# A nanobody interface on the Ref nuclease

A loop tyrosine, touched by both CDR1 and CDR3 of the starting nanobody, marks the site on the target, the recombination enhancement function (Ref) nuclease. All structures and binding outcomes here come from computation, not experiment.

Target: MRSGWRLSDIMQSIINGNRKDRCYICGRYGSMQEHHMMHGTANRRNAEHYGLKVYLCPRCHHRVHCEPGGELDLELKKLAQAEFERKWGHKEWMKVFQKNYL

Starting nanobody: QVQLVESGGGVVQPGRSLRLSCAASGSYPFFPFMGWYRQAPGKQRELVASISYDSSNINYADSVKGRFTISRDNSKNTMYLQMNSLKPEDTAVYYCYAATGFYSGSVSDGGYAYWGQGTQVTVSS

Computed backbone of the complex, before any changes:
């Protein structure tokens, strides 16, 4: 399954209502930065592949990065797992990311 | 599947206060947008107040500014509307709204937006 993914299958975020012009955390309009919801060398690559990405304003993106394991970071990881599992299931999540946030 | 349950509605005299609550249940952990809407008989449903996930972006309808306060507690997945100095024109059914993202127009997919069943607020002498 993973080795058969097409490039078009990995370019879109699977997080519904994720807008390039609006911060997913604070809802303000503006110029957004792309945030990979899972961190680490392999996890970041898999987050890109599976579309586990949201758009955040610079302030909110900074807040998430400055507090690894903080409340915002953990809630976004829970969201990433929830949306991943709707498509591919819990067993696949654990195979790919090896940690349960839900 | 998410369910939204409103509470706190009732009948009160003008000038009094009510506090509405909306508890979200289910497994979905994140609502970037939550809000209160209201609909009076014969009128269109209107946004009363909205709040971002981190409570840093709050909007109010002009008719309620200074009187109503929206808040949310993400640890309880609960949103509140404190309604002070109530007026007869605030009489309406109040609906809780929560969305999994920012959508233009009406969203009917259960995975995108949720509405509560509504709670009646009646302000009369």
């Amino acid at each position: 399954m993973r080795s058969g993914w097409r490039l078009s299958d990995i370019m879109q975020s699977i997080i519904n209502g994720n807008r390039k012009d609006r911060c997913y955390i604070c809802g303000r309009y503006g110029s957004m930065q792309e945030h990979h919801m899972m961190h680490g060398t392999a996890n970041r690559r898999n987050a890109e592949h599976y579309g586990l990405k949201v758009y955040l304003c610079p302030r909110c993106h900074h807040r998430v990065h400055c507090e690894p394991g903080g409340e915002l970071d953990l809630e976004l990881k829970k969201l990433a797992q929830a949306e991943f599992e709707r498509k591919w299931g819990h067993k696949e999540w654990m195979k790919v990311f090896q940690k349960n946030y839900l | 599947q998410v369910q939204l349950v409103e509470s706190g509605g009732g009948v009160v005299q003008p000038g009094r206060s009510l506090r509405l609550s909306c508890a979200a249940s289910g497994s979905y952990p994140f609502f970037p947008f939550m809000g209160w809407y209201r609909q009076a008989p014969g009128k269109q449903r209107e946004l009363v107040a909205s709040i971002s996930y981190d409570s840093s972006n709050i909007n109010y309808a002009d008719s309620v500014k200074g009187r109503f306060t929206i808040s949310r507690d993400n640890s309880k997945n609960t949103m509140y509307l404190q309604m002070n100095s109530l007026k007869p024109e605030d009489t309406a059914v109040y609906y809780c709204y929560a969305a999994t993202g920012f959508y233009s127009g009406s969203v009917s997919d259960g995975g995108y937006a949720y509405w509560g069943q509504g709670t009646q607020v009646t302000v009369s002498s």

Numbering is sequential along each chain and follows no antibody scheme. Around that tyrosine, target Tyr24, CDR1 meets the target helix bearing Glu75 and Leu79, CDR2 meets Ile25 to Arg28, and CDR3 reaches Asn16 and Gly17. Each mutant is built on and compared with the running best, initially the starting nanobody.

## The helical face and flanking loops

With Pro29Ser/Phe30Leu/Asp54Glu applied, predicted binding is greatly reduced. Originally, binder Pro29 and Phe30 cover target Leu79 and its neighbors, while Asp54 forms a salt bridge with target Arg63. Less nonpolar surface or an overlong acid could be responsible, but the mutant has no reliable placement to inspect.

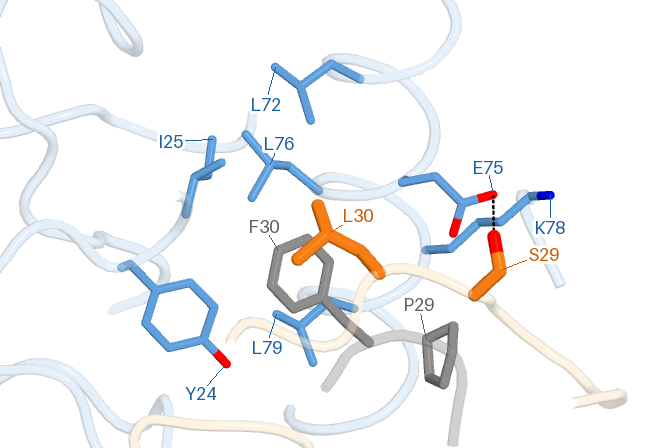
Phe30Leu and Pro29Ser near target Tyr24 and Leu79, with old side chains gray, new ones orange and target residues blue. In every panel, a dashed line is a polar contact in that particular model; the discussion ignores those that don't recur across predictions.

Following Tyr103Phe, the modelled complex shows severely impaired binding. Binder Tyr103 rests against target Asn16 and Gly17, and without its hydroxyl the nanobody cannot be placed with confidence. The original contacts do not explain so large an effect.

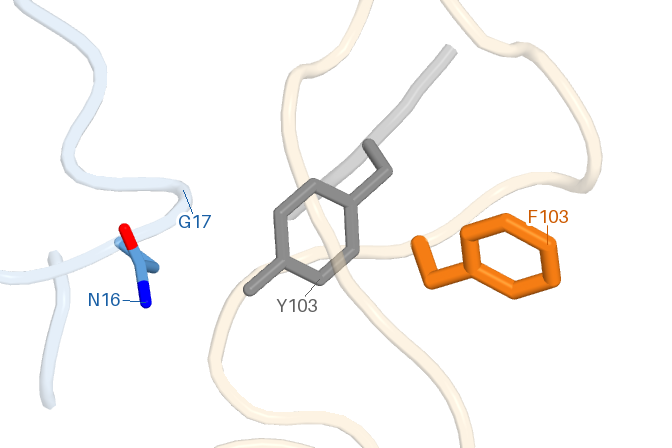
Tyr103Phe, overlaid on the earlier pose, beside target Asn16 and Gly17.

Our model estimates that Tyr28Trp/Asn57Ser/Thr100Ala sharply diminishes binding. The original residues hydrogen-bond to target Glu83, Cys26 and Tyr24, respectively. All three CDRs change and no dependable complex emerges, so the cause remains unassigned.

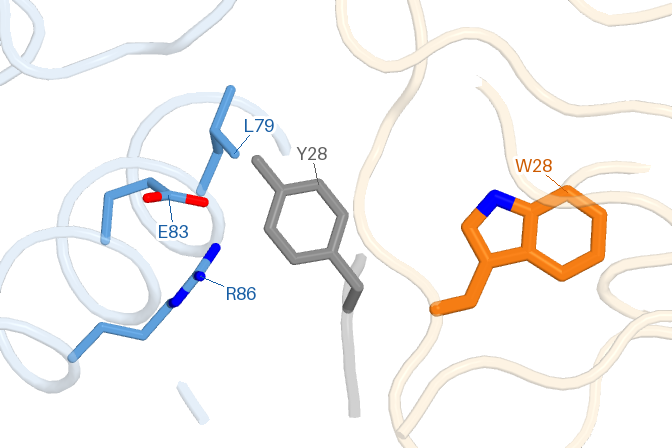
Tyr28Trp, overlaid on the earlier pose, near target Leu79 and Glu83.

The expectation is that Tyr28Phe weakens binding greatly. Binder Tyr28 lies on target Leu79 and hydrogen-bonds to Glu83. Phenylalanine lacks the hydroxyl for that bond, which may be why the mutant's placement is uncertain.

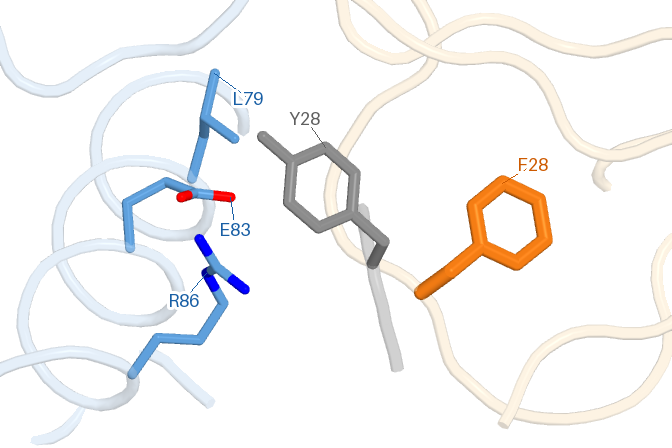
Tyr28Phe near target Leu79, Glu83 and Arg86.

With Asp54Gln/Tyr103Phe applied, computed binding is much reduced, and no trustworthy pose remains. Neutral glutamine cannot keep the salt bridge to target Arg63, but Tyr103Phe is already damaging alone, so the cost of the lost charge is unknown.

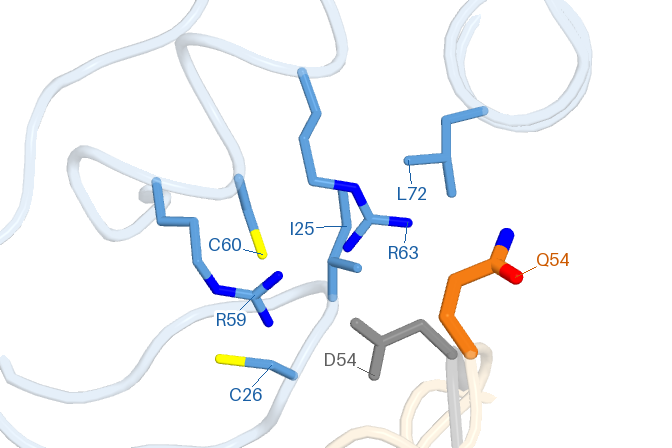
Asp54Gln, overlaid on the earlier pose, near target Cys26 and Arg63.

## The surface around target Tyr24

Following Phe102Tyr, the complex shows improved predicted binding, and this mutant becomes the running best. The residue keeps its backbone hydrogen bond with target Gly17 and its packing against Arg19, Arg22, Tyr24 and Gly27. A new hydrogen bond to the Gly27 backbone plausibly supplies the gain, even as binder Pro29 loses its helix contacts.

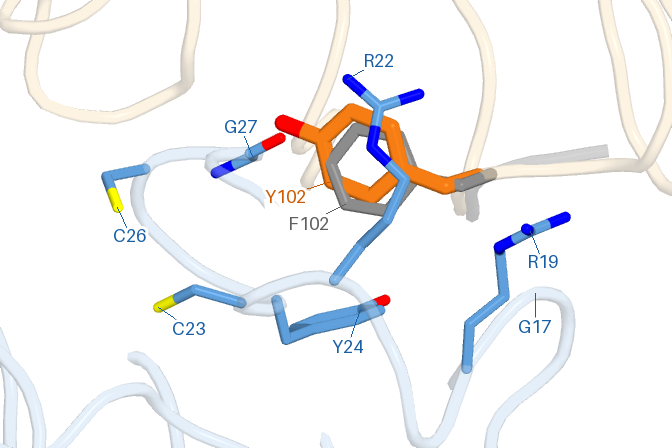
Phe102Tyr among target Arg19, Arg22, Tyr24 and Gly27.

Our model estimates that Tyr102Phe/Tyr103His diminishes binding. The reversion removes the bond to target Gly27, and the smaller histidine only grazes target Asn16, Gly17 and Arg19. Both losses may contribute.

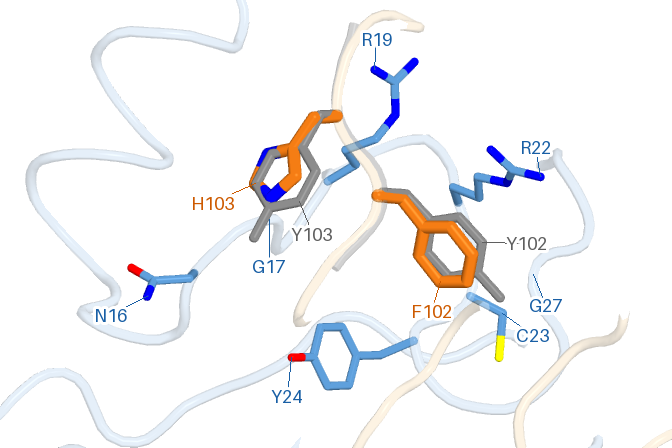
Tyr102Phe and Tyr103His near target Asn16, Gly17 and Gly27.

Phe30Met/Phe33Leu/Gly111Pro is expected to leave binding about unchanged and is not carried forward. Flexible, nonpolar methionine keeps the ring's contacts with target Tyr24, Glu75 and Leu79 and adds Leu76, while binder Pro29 returns to the helix. Binder positions 33 and 111 make no lasting target contact before or after.

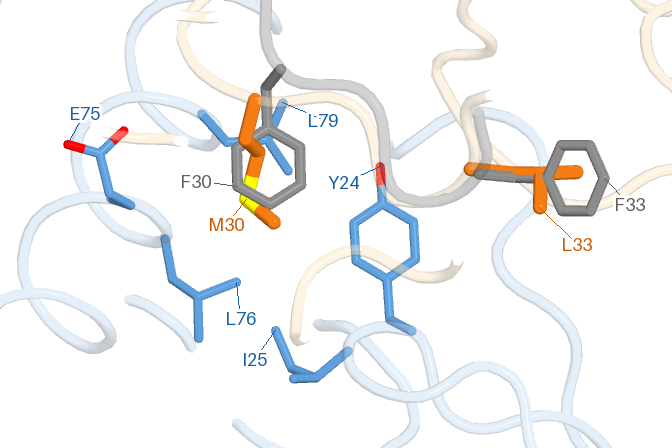
Phe30Met and Phe33Leu, with target Tyr24, Leu76 and Leu79.

With Asp54Val/Gly101His/Tyr112His applied, predicted binding falls steeply. Valine cannot pair with target Arg63, histidine adds bulk where binder Gly101 skims the target, and binder Tyr112, which leans on target Asn16, is replaced. Any of these could explain why no reliable pose is found.

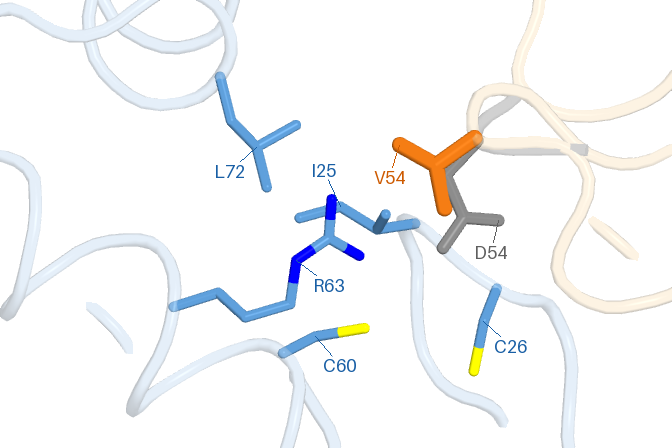
Asp54Val, overlaid on the earlier pose, near target Ile25 and Arg63.

Following Pro32Thr, modelled binding is essentially unchanged, and the running best stands. Threonine sits against target Tyr24 as proline does. Elsewhere, binder Ser104 gains a hydrogen bond to target Arg19, while binder Tyr103 loses contact with target Gly17.

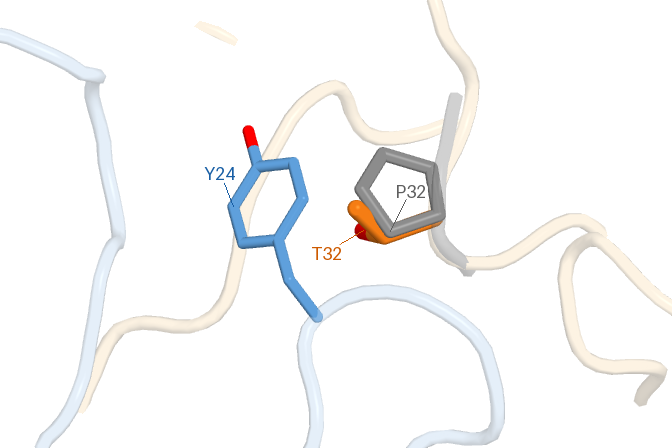
Pro32Thr beside target Tyr24.

Our model estimates that Phe30Lys/Asp54Gly/Tyr102Phe greatly diminishes binding. The mutations put a charge where phenylalanine covers target Leu79, delete the partner of target Arg63, and remove the hydroxyl that reaches target Gly27. Each is a plausible cost, but the mutant's contacts are too uncertain to read.

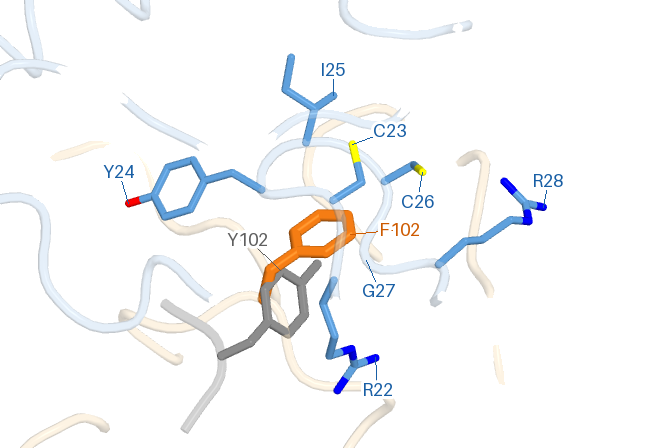
Tyr102Phe, overlaid on the earlier pose, near target Tyr24 and Gly27.

The prediction is that Pro29Ile/Phe30Met/Tyr112Asn strengthens binding, and all three mutations join the running best. Binder Asn112 adds a hydrogen bond to target Asn16, where tyrosine offers only packing. Binder Met30 preserves the ring's contacts, Ile29 makes no stable contact, and Tyr28 gains a hydrogen bond to target Glu75. The new polar contacts may account for the gain, though no mutation is isolated.

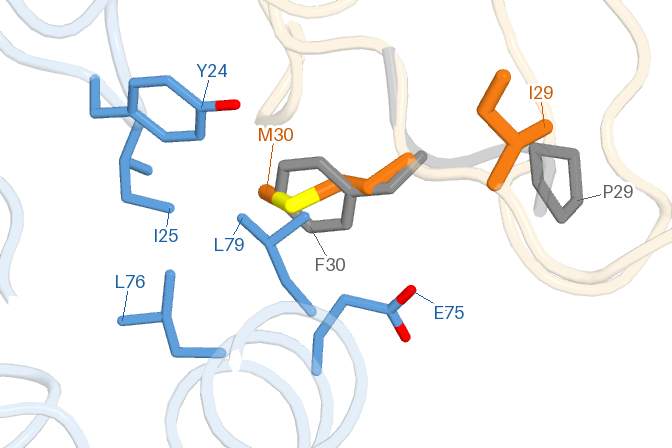
Phe30Met and Pro29Ile near target Tyr24, Glu75 and Leu79.

## The target loops at Cys26 and Asn16

With Asn57Tyr/Asn112His applied, computed binding is reduced. Binder Tyr57 spreads over target Gly27, Arg28 and Tyr29 but gives up asparagine's hydrogen bond to the Cys26 backbone, and binder Ser56 loses a bond to target Arg28. Because His112 retains the bond to target Asn16, CDR2 seems the likelier source, despite new bonds from binder Ser52 and Asp54.

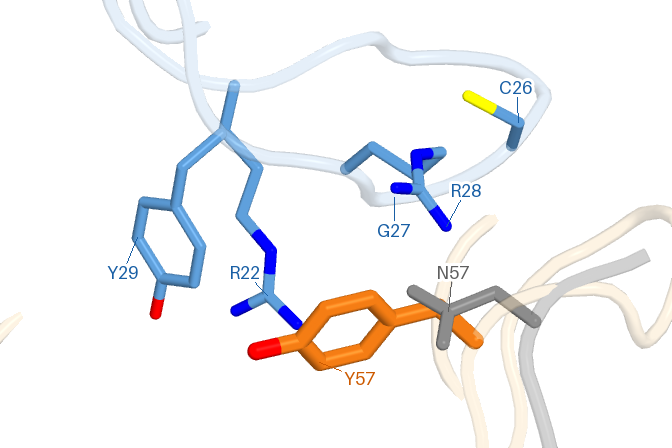
Asn57Tyr beside target Cys26, Gly27, Arg28 and Tyr29.

Following Tyr102Val/Tyr103Phe, the modelled complex shows heavily impaired binding. Binder Val102 touches only target Arg19, losing the Gly17 backbone bond and the ring's other packing, while Phe103 disengages from the target. Valine is probably too short to span this surface, although Tyr103Phe is costly even alone.

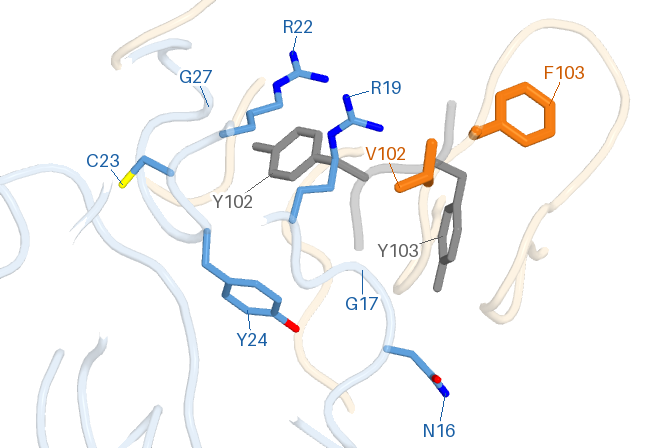
Tyr102Val and Tyr103Phe near target Gly17, Arg19 and Tyr24.

Our model estimates that Ser52Thr/Asn112Gln sharply diminishes binding. Binder Thr52 gains a hydrogen bond to the target Cys26 backbone, but its neighbors Ser56 and Asn57 lose theirs to target Arg28 and Cys26. The longer Gln112 no longer holds target Asn16. Both positions may be sensitive to side-chain shape.

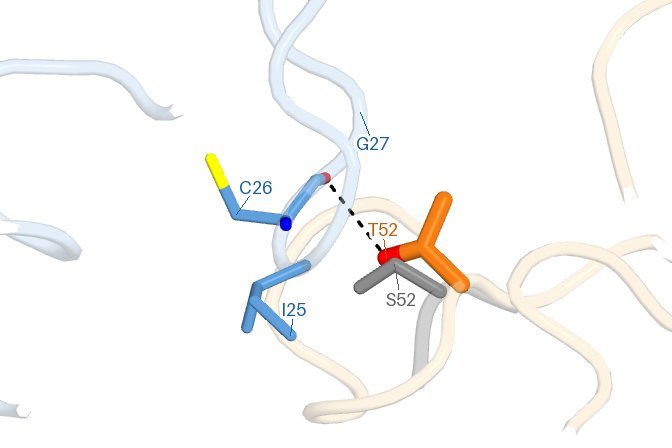
Ser52Thr beside target Ile25, Cys26 and Gly27.

Ser52Val is expected to weaken binding. Valine still contacts target Cys26, yet binder Ser56 and Asn57 lose the same bonds as in the threonine mutant. Both replacements branch at the beta carbon, suggesting that bulk here displaces the rest of CDR2.

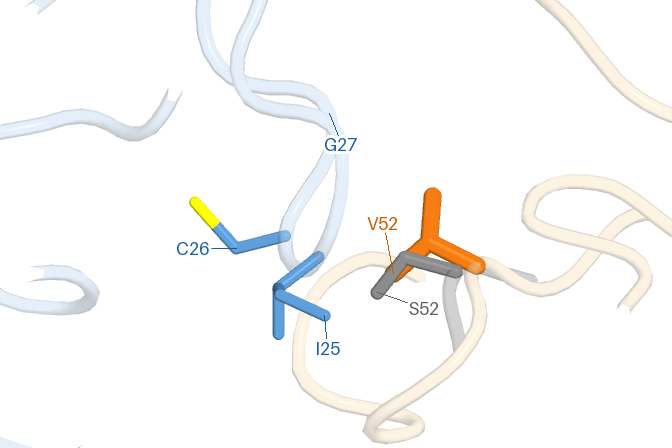
Ser52Val beside target Ile25, Cys26 and Gly27.

## CDR1 and the neighboring binder loops

With Phe31Leu/Pro32Thr applied, predicted binding is enhanced, and the pair enters the running best. Binder position 31 still has no steady partner, and Thr32 keeps proline's contact with target Tyr24. Binder Tyr28 gains a hydrogen bond to the target Leu79 backbone, while binder Tyr53 loses packing against target Ile25 and binder Thr100 its bond to Tyr24. Pro32Thr alone is neutral in an earlier background, so an indirect effect on loop shape involving Leu31 is possible.

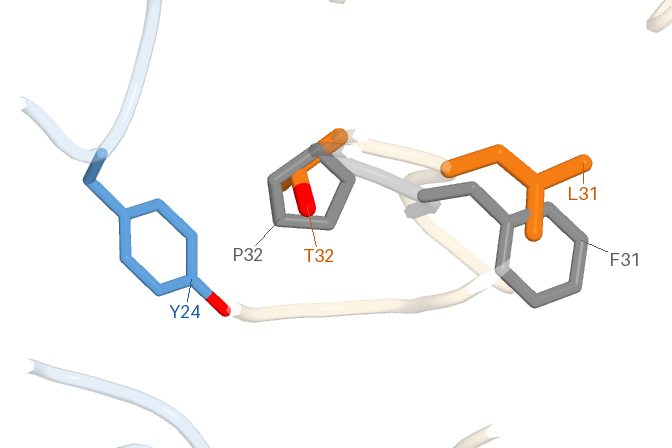
Pro32Thr and Phe31Leu, with target Tyr24.

Following Ser52Asn/Tyr103Phe, computed binding is severely impaired. Binder Asn52 trades packing on target Cys26 for a hydrogen bond to its backbone, and Phe103 still meets target Asn16 and Gly17. Farther away, binder Tyr28 and Met30 lose some helix contacts. The result matches the other Tyr103Phe mutants, but local contacts do not explain it.

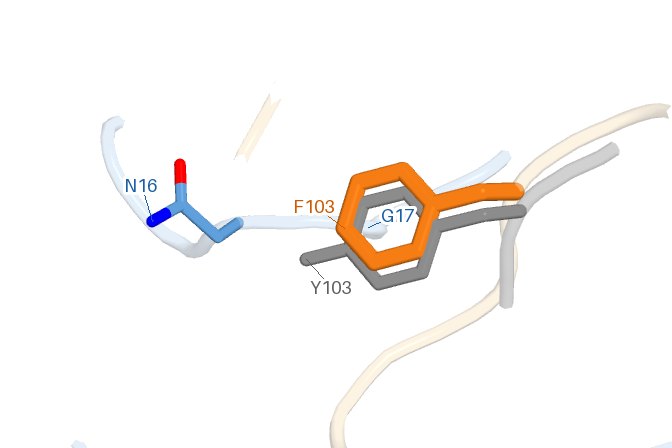
Tyr103Phe beside target Asn16 and Gly17.

Our model estimates that Met30Phe/Asn112Asp diminishes binding. Phenylalanine touches the same target residues as methionine, and binder position 112 only brushes target Asn16 in either form. Binder Tyr28 and Tyr53, however, lose their packing against target Glu75. The rigid ring may displace them, or the added negative charge may be unfavorable.

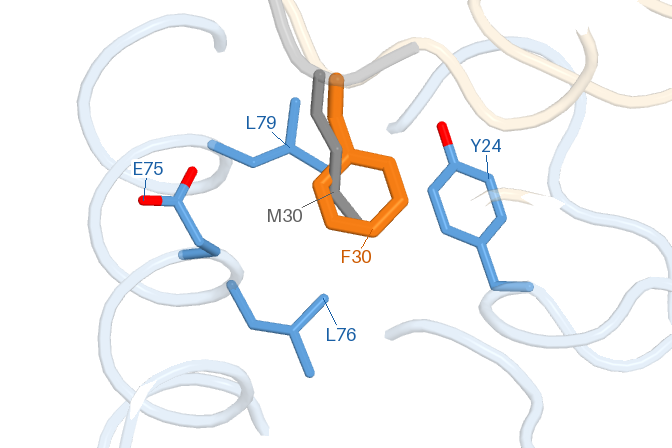
Met30Phe among target Tyr24, Glu75, Leu76 and Leu79.

## The whole interface

The overall best carries Pro29Ile/Phe30Met/Phe31Leu/Pro32Thr/Phe102Tyr/Tyr112Asn. It is predicted to bind far better than the starting nanobody, with a confidently modelled interface.

Final nanobody: QVQLVESGGGVVQPGRSLRLSCAASGSYIMLTFMGWYRQAPGKQRELVASISYDSSNINYADSVKGRFTISRDNSKNTMYLQMNSLKPEDTAVYYCYAATGYYSGSVSDGGNAYWGQGTQVTVSS

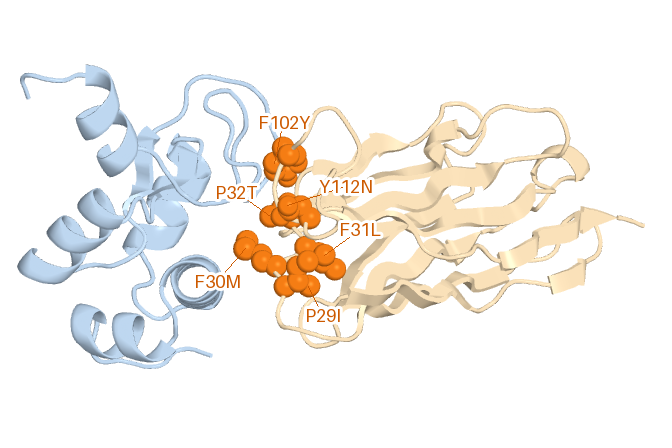
The final complex, with the target pale blue, the binder pale orange and side chains that differ from the start as orange spheres.

The predictions favor tyrosines at three binder positions: 28 against the target helix, 102 across target Arg19, Arg22 and Tyr24, and 103 over target Asn16 and Gly17. Tyrosine outperforms phenylalanine at each, although the Tyr102 bond to target Gly27 does not persist in the final model. Binder position 30 suits a sizeable nonpolar side chain such as methionine, 32 accepts proline or threonine, and the best designs carry asparagine at 112.

In CDR2, the favored arrangement keeps a small Ser52, Tyr53 against target Leu72 and Glu75, Asp54 paired with target Arg63, and Ser56 and Asn57 hydrogen-bonded to target Arg28 and Cys26. The predictions argue against removing the hydroxyls at binder positions 28, 102 and 103 or enlarging position 52. Replacing binder Asp54 or Asn57, or shortening position 102 to valine, also looks unfavorable, though that evidence comes only from combined mutations.